Researcher: The target is a phytanoyl-CoA dioxygenase family protein from Phenylobacterium sp.

Target sequence: MLPAYLFGALQQALQEEGFLDPLAGEFVTGEEGRGEPDVYWRVVRPDSPSDVGSIHADKWFWDLLGFDFPADMQRVKVWLPLLQDDDNPSLMVLPGSHLRDFHYTSFVNHLGHRKPQYADEDITDRLIPAPVRTGQAVVFNDRLLHGGRSTGVLRISLEFTLACRPRV

Starting minibinder: RDFNENLMLFLNFGDEFILEVIEEFADFFKKRPKNGDYKGYRFRDYDDDDDDDFDDEEEIEEILEKLKSSAEKRLGVKIEIR

Modelled complex:
Amino acid sequence: MLPAYLFGALQQALQEEGFLDPLAGEFVTGEEGRGEPDVYWRVVRPDSPSDVGSIHADKWFWDLLGFDFPADMQRVKVWLPLLQDDDNPSLMVLPGSHLRDFHYTSFVNHLGHRKPQYADEDITDRLIPAPVRTGQAVVFNDRLLHGGRSTGVLRISLEFTLACRPRV
Amino acid sequence: RDFNENLMLFLNFGDEFILEVIEEFADFFKKRPKNGDYKGYRFRDYDDDDDDDFDDEEEIEEILEKLKSSAEKRLGVKIEIR
Repeated sequence: MLPAYLFGALQQALQEEGFLDPLAGEFVTGEEGRGEPDVYWRVVRPDSPSDVGSIHADKWFWDLLGFDFPADMQRVKVWLPLLQDDDNPSLMVLPGSHLRDFHYTSFVNHLGHRKPQYADEDITDRLIPAPVRTGQAVVFNDRLLHGGRSTGVLRISLEFTLACRPRV
Repeated sequence: RDFNENLMLFLNFGDEFILEVIEEFADFFKKRPKNGDYKGYRFRDYDDDDDDDFDDEEEIEEILEKLKSSAEKRLGVKIEIR
């Protein structure tokens, strides 16, 4: 759990970018519904592709869970590397993918959780590293296709989702 | 400034903020094998209920030392992780 003052600093930085309504930065929990902030920590070992999941849009996870979500709000992911190779950033994205839909299927994993799986054209050669540096956060909407990669350097990152209203 | 028209937004933070987030990670990471029912956390997307991967104290200490060393070099400070 992230202490309230650290979370407040993240919200203030987002508000100072002029992007969100100051009252709209609510946390969203993907597996427990709306409530307490879910902060996800990731550790990806060097040269360990098995530590990395598949390309996805976060919206797919939310849609499969089926929670109601206010129509005047949107979800954004905040992703912050604490350690990575800044010359080979670990977050991979497909530019422009937040503007259209892609096909996915679903499966039930060994723990009984329903997970999405990318099921559209091969876009591997079109992925680019997001130019985020260690100690900087990147924010993107829940339709952006993204994933991680393992490099020769240990990666440690933090991520979470905010529910926001567009500025009026 | 419409967020839906932008691909990504980048946020910058001061050194003190980053150091405190590192301390929060270290505290959380050391407690992971002891607090496997903590809601909302994940290590490696596909094994979020499997805590055996980080029950080795030597591996945990190695990862924390790499983080400490990298942060000290980048920020020009000495970091103490308990």

Modeller: All structures and binding changes here are computed predictions, not laboratory measurements.

Researcher: Is the binder with Phe13His/Tyr46Met/Leu67Ala an improvement over the start?

Modeller: No, it's a large predicted step backward. Originally, binder Phe13 rests against target Leu10, Leu80 and Ala137, binder Tyr46 against target Val52, and binder Leu67 against target Leu82 and Ile156. The variant cannot be placed reliably, so lost hydrophobic contact is only a plausible explanation.

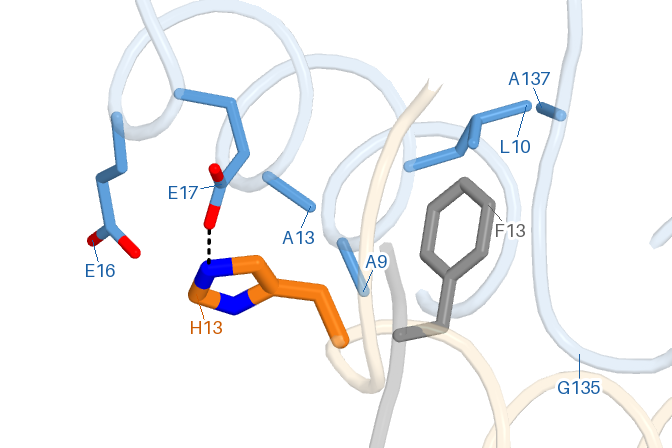
Phe13His, with the old side chain gray, the new one orange, and target residues including Leu10 and Ala137 blue. Only one of the repeated predictions is pictured each time, with dashes for its possible hydrogen bonds; the text follows the consensus of the predictions, so the two can differ.

Researcher: Does Glu24Met/Arg44Tyr/Asp49Gln bind more poorly, as my colleague thinks?

Modeller: No, predicted binding is comparable. Binder Met24 meets target Trp41 as the glutamate did, while the new tyrosine and glutamine, at previously unengaged positions, only graze target Lys115 and Ser50.

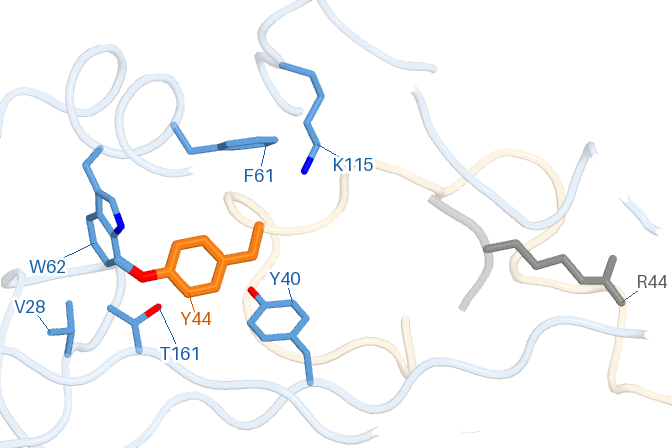
Arg44Tyr near target Tyr40 and Lys115, with the old binder overlaid on the new pose.

Researcher: Would Ile22Met/Lys39Gly/Asp47Leu outcompete the current lead?

Modeller: No, it is predicted to lose. Binder Met22 engages target Leu82 more fully than isoleucine did, and the other new residues make only faint contact. Elsewhere, binder Leu67 and Arg74 lose target Leu82 and Thr134, which may outweigh the gains.

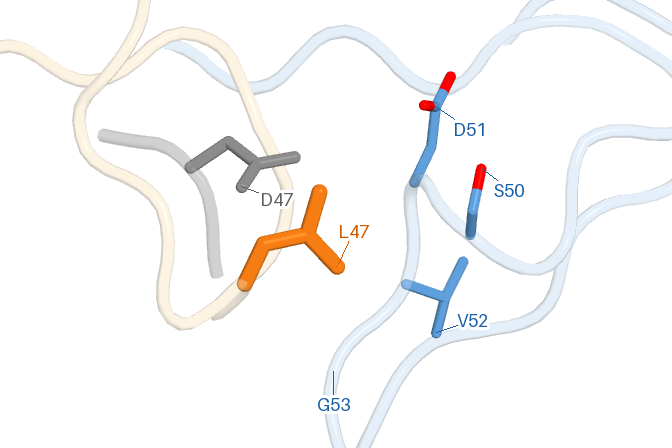
Asp47Leu near target Val52 and Gly53, with the old binder overlaid on the new pose.

Researcher: After Asp2Leu/Phe3Met/Tyr46Trp, how well does it bind?

Modeller: About as well as before, by prediction. Binder Met3 keeps target Phe140 but gives up the ring's contacts with target Phe19, Val76 and Asn141. Binder Leu2 now covers target Phe19, perhaps compensating, and binder position 46 moves from target Val52 to Gly53 and Ser54.

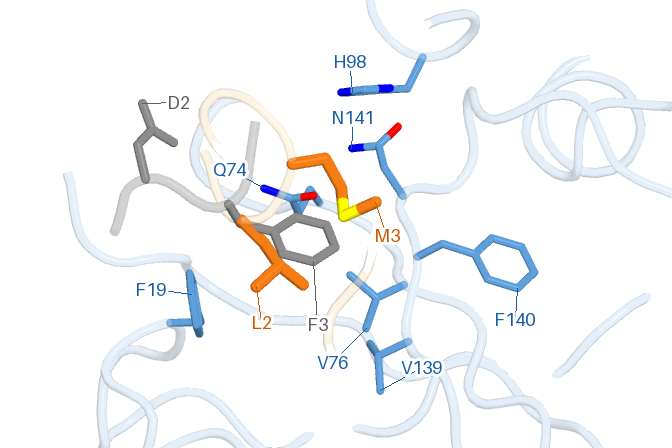
Phe3Met and Asp2Leu beside target Phe19 and Phe140.

Researcher: Weaker or stronger: the binder with Arg1Met/Leu7Gly/Asp45Val?

Modeller: Stronger in the prediction, so it becomes the current lead. Binder Val45 replaces a scarcely engaged charge with hydrophobic contact against target Val43. Binder Gly7 gives up leucine's fit against target Pro95, His98 and Leu144, but its flexibility may permit the new backbone hydrogen bond between binder Asn6 and target Gly96. Binder Met1 makes no lasting contact. No single edit can take the credit.

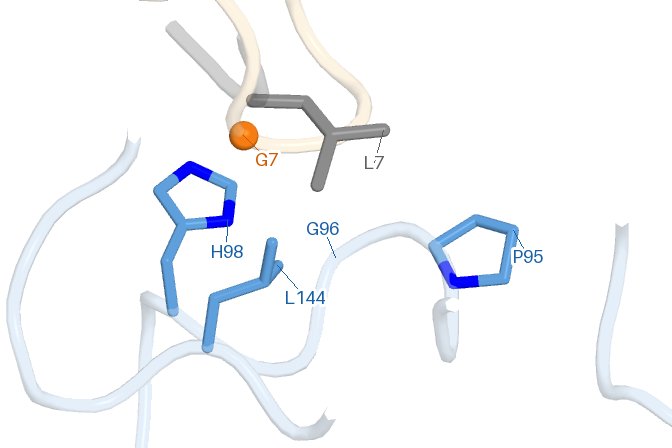
Leu7Gly beside target Pro95, Gly96 and His98.

Researcher: Tell me whether Leu11Asp/Tyr46Gln/Ser70Trp gains or loses affinity.

Modeller: It loses a great deal of predicted affinity. Binder Leu11 sits among target Ala13, Leu14 and Val139 and pairs its backbone with target Ala137. Aspartate loses all this, plausibly because charge suits that nonpolar patch poorly. The binder shifts, and new contacts from its Gln46 to target Val52 and its Trp70 to target Thr134 don't compensate.

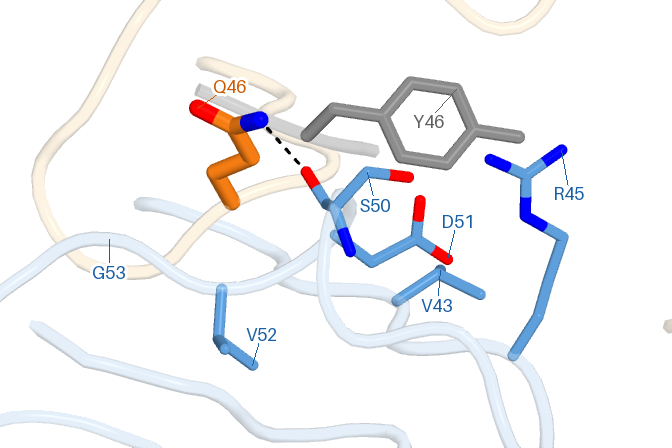
Tyr46Gln beside target Asp51 and Val52.

Researcher: Is Leu9Val/Asp52Trp/Phe54Tyr an improvement over the current lead?

Modeller: No, it's predicted to be on par. In the binder's first strand, Val9 loses target Glu17 but keeps target Phe19 and the backbone bond to target Val139, which may be what matters. Binder Trp52 finds no partner, and binder Tyr54 drops phenylalanine's contacts with target Val43 and Arg45.

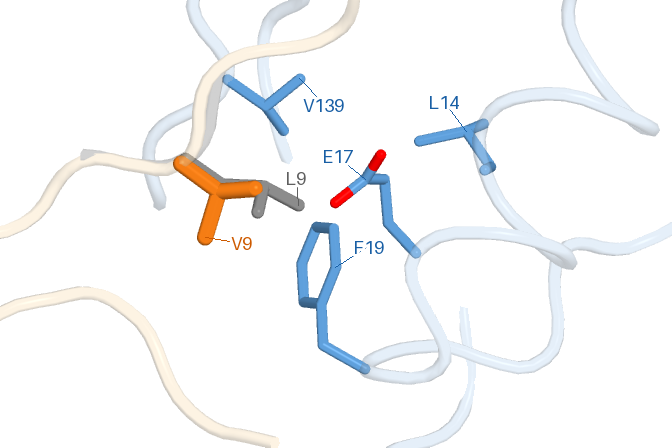
Leu9Val beside target Phe19 and Val139.

Researcher: My colleague thinks Leu11Ile/Asn12Asp/Glu20Ala binds more poorly. Is that true?

Modeller: No, modelled binding is comparable. Binder Ile11 stays hydrophobic, keeping target Leu14 and the backbone bond to target Ala137. Binder Asp12 retains the hydrogen bond to target Gln136 and adds a salt bridge to target Arg133, while binder Ala20 largely releases target Tyr5.

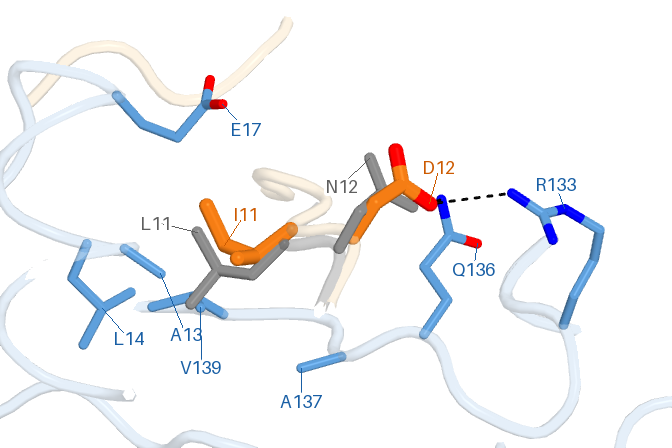
Leu11Ile and Asn12Asp near target Leu14, Arg133 and Gln136.

Researcher: Would Ile22Tyr/Phe25Leu/Arg42Gln outcompete the current lead?

Modeller: No, it is expected to lose heavily. Neutral Gln42, in the binder's second strand, forfeits arginine's salt bridges to target Glu31 and Asp38, though it hydrogen-bonds to the latter. The smaller binder Leu25 keeps target Trp41 but loses target Val43 and Ile156, and binder Tyr22 is unengaged. Lost charge and lost bulk could both contribute.

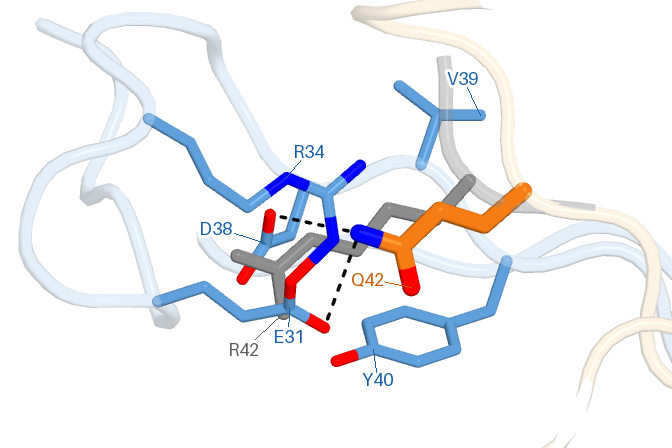
Arg42Gln near target Glu31, Asp38 and Tyr40.

Researcher: After Phe3His/Ile63Phe/Lys66Phe, how well does it bind?

Modeller: Far less well, by prediction. Binder Phe3 touches target Phe19, Val139, Phe140 and Asn141; histidine keeps only the first. Since methionine was tolerated in an earlier round, polarity may be the trouble. The binder's second helix also changes, however: its Phe63 trades target Leu154 for Val43, while its Phe66 stays on target Leu154.

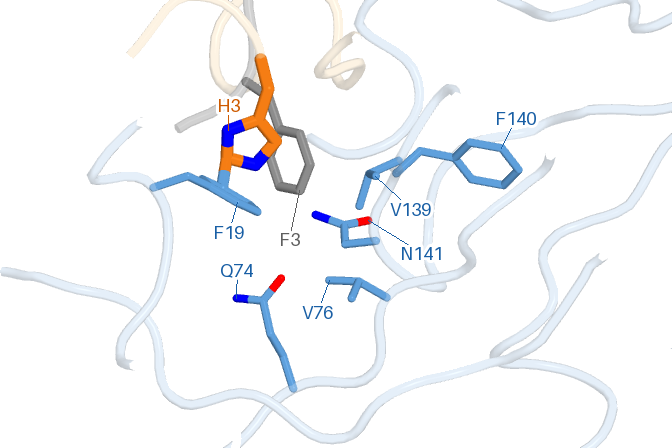
Phe3His beside target Phe19, Phe140 and Asn141.

Researcher: Weaker or stronger with Val21Ala/Lys30Arg/Arg44Phe?

Modeller: Neither, as modelled. Binder Ala21 only brushes target Trp41 and Leu82, which valine contacted fully. Binder Phe44 keeps target Tyr40 but loses target Arg42 and the backbone bond to target Trp41. Binder position 30 remains unengaged. The contacts don't explain why these losses are tolerated.

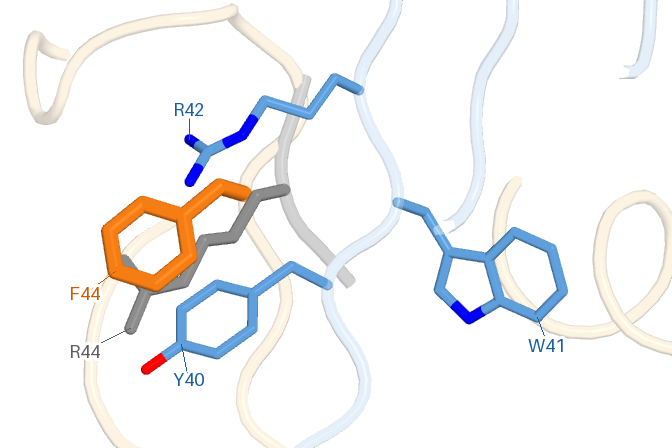
Arg44Phe beside target Tyr40, Trp41 and Arg42.

Researcher: Does Phe10Leu/Arg44Val/Val45Ala gain or lose affinity?

Modeller: Predicted affinity falls sharply. Binder Leu10 keeps target Pro131, Val132 and Val138 but loses target Gln136, and binder Ala45 scarcely reaches target Val43, which binder Phe25 also leaves. Thinner hydrophobic cover may outweigh the backbone bond that binder Val44 adds to that same residue.

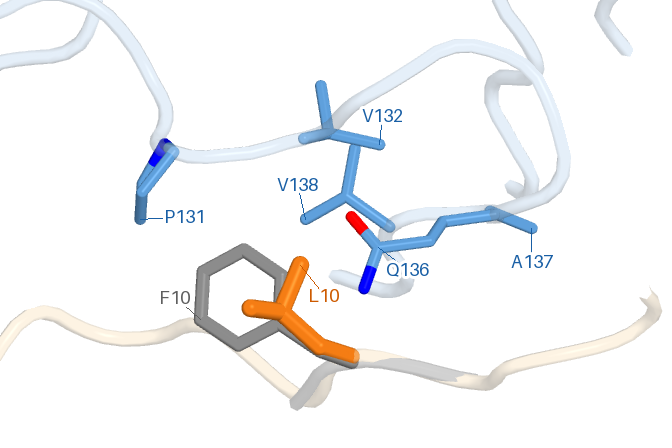
Phe10Leu among target Pro131, Gln136 and Val138.

Researcher: Is Phe17Tyr/Asp47Val/Arg74Gln an improvement?

Modeller: No, it's a large step backward in the prediction. Phe17, on the binder's first helix, lies against target Tyr5, Leu6 and Ala9; tyrosine keeps only the last, perhaps because its hydroxyl is awkward to bury. Binder position 47 remains marginal, and binder Gln74 hydrogen-bonds to target Thr134, where arginine simply rested.

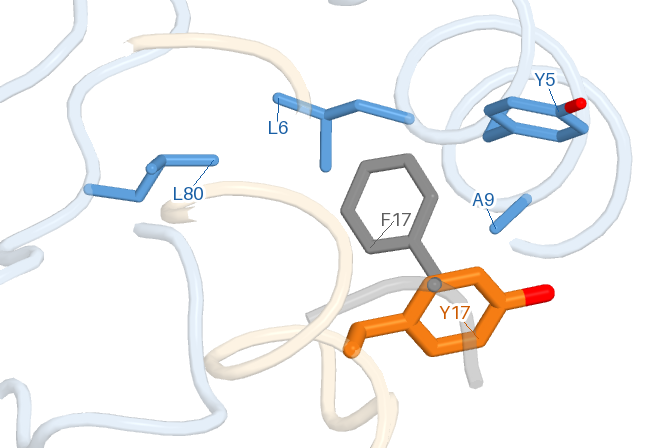
Phe17Tyr near target Tyr5, Leu6 and Ala9.

Researcher: Is my colleague right that Arg42Lys/Arg44Ala/Tyr46Gly binds more poorly?

Modeller: No, it is predicted to bind more strongly and becomes the current lead. Binder Lys42 loses the salt bridge to target Glu31, keeps that to target Asp38, and adds a backbone bond to target Trp41. Binder Ala44 and Gly46 shed side-chain contact with target Arg42 and Asp51, but both gain backbone bonds to target Val43. Together, the smaller side chains may let the strands pair more closely.

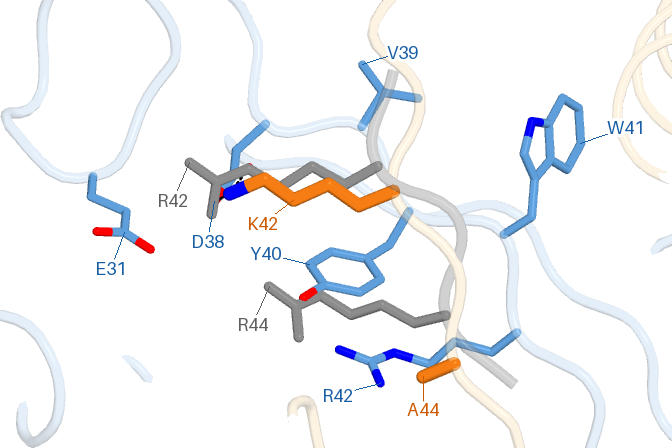
Arg42Lys and Arg44Ala along target Asp38, Tyr40 and Trp41.

Researcher: Would Phe17Tyr/Glu20Phe/Lys42Arg outcompete the current lead?

Modeller: No, it is predicted to lose by a wide margin. Binder Arg42 keeps lysine's contacts, which points toward the helix edits. Binder Tyr17 leaves target Ala9 and hydrogen-bonds to the backbone of target Pro81, while binder Phe20 loses glutamate's hydrogen bond to target Tyr5. Other contacts along that helix disappear, suggesting it sits less well.

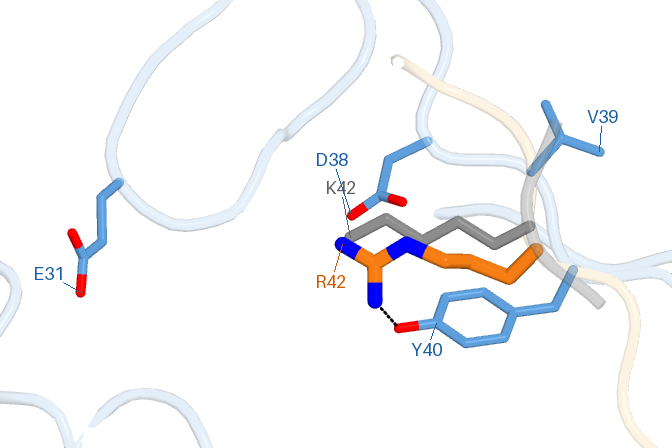
Lys42Arg beside target Asp38, Val39 and Tyr40.

Researcher: After Phe13Ile/Glu20Ala/Tyr41Val, how well does it bind?

Modeller: Much less well, as modelled. Binder Ile13 keeps target Leu80 but loses target Leu10. Binder Val41 still touches target Met1 but loses tyrosine's hydrogen bond there, along with target Leu2, Val39 and Trp41. Binder Ala20 leaves target Tyr5, yet that edit was tolerated earlier, so the missing rings are likelier causes.

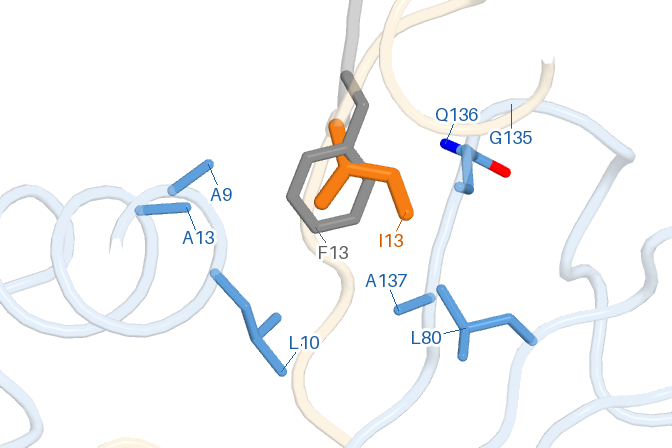
Phe13Ile near target Leu10, Leu80 and Gly135.

Researcher: Which design is best overall?

Modeller: The one carrying Arg1Met/Leu7Gly/Asp45Val and Arg42Lys/Arg44Ala/Tyr46Gly. It is predicted to bind far better than the start, with a confidently modelled interface.

Final sequence: MDFNENGMLFLNFGDEFILEVIEEFADFFKKRPKNGDYKGYKFAVGDDDDDDDFDDEEEIEEILEKLKSSAEKRLGVKIEIR

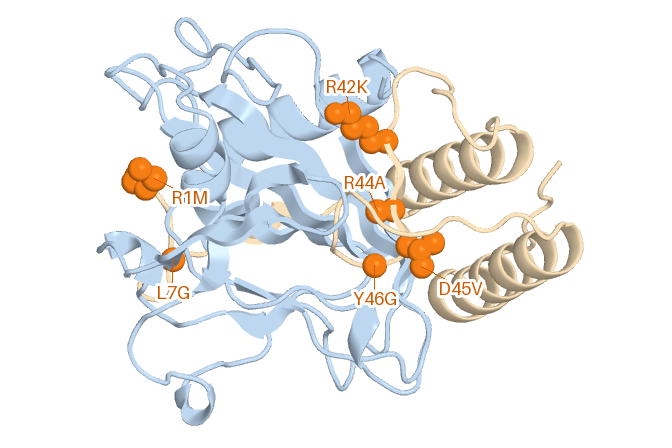
The final complex, with the target pale blue, the binder pale orange, and side chains that differ from the start as orange spheres.

Researcher: What does this target want from a binder?

Modeller: The predictions favor backbone pairing flanked by hydrophobic contact, though grouped edits make each position's preference an inference. The binder's first strand pairs with target Ala137 and Val139, and suits leucine or valine at 9, phenylalanine at 10, and leucine or isoleucine at 11. The preceding loop suits a nonpolar residue at 3 and glycine at 7.

The second strand follows target Val39 to Val43. It favors a positive charge at binder 42 facing target Asp38, valine at binder 45, and small residues at binder 44 and 46. Rings appear valuable too: binder Phe13 against target Leu10 and Leu80, binder Phe17 against target Leu6 and Ala9, and binder Phe25 and Tyr41 against target Trp41.

On the binder, the predictions argue against aspartate at 11, histidine at 3 or 13, tyrosine at 17, a neutral residue at 42, and smaller side chains at 10, 13, 25, 41, 45 or 67.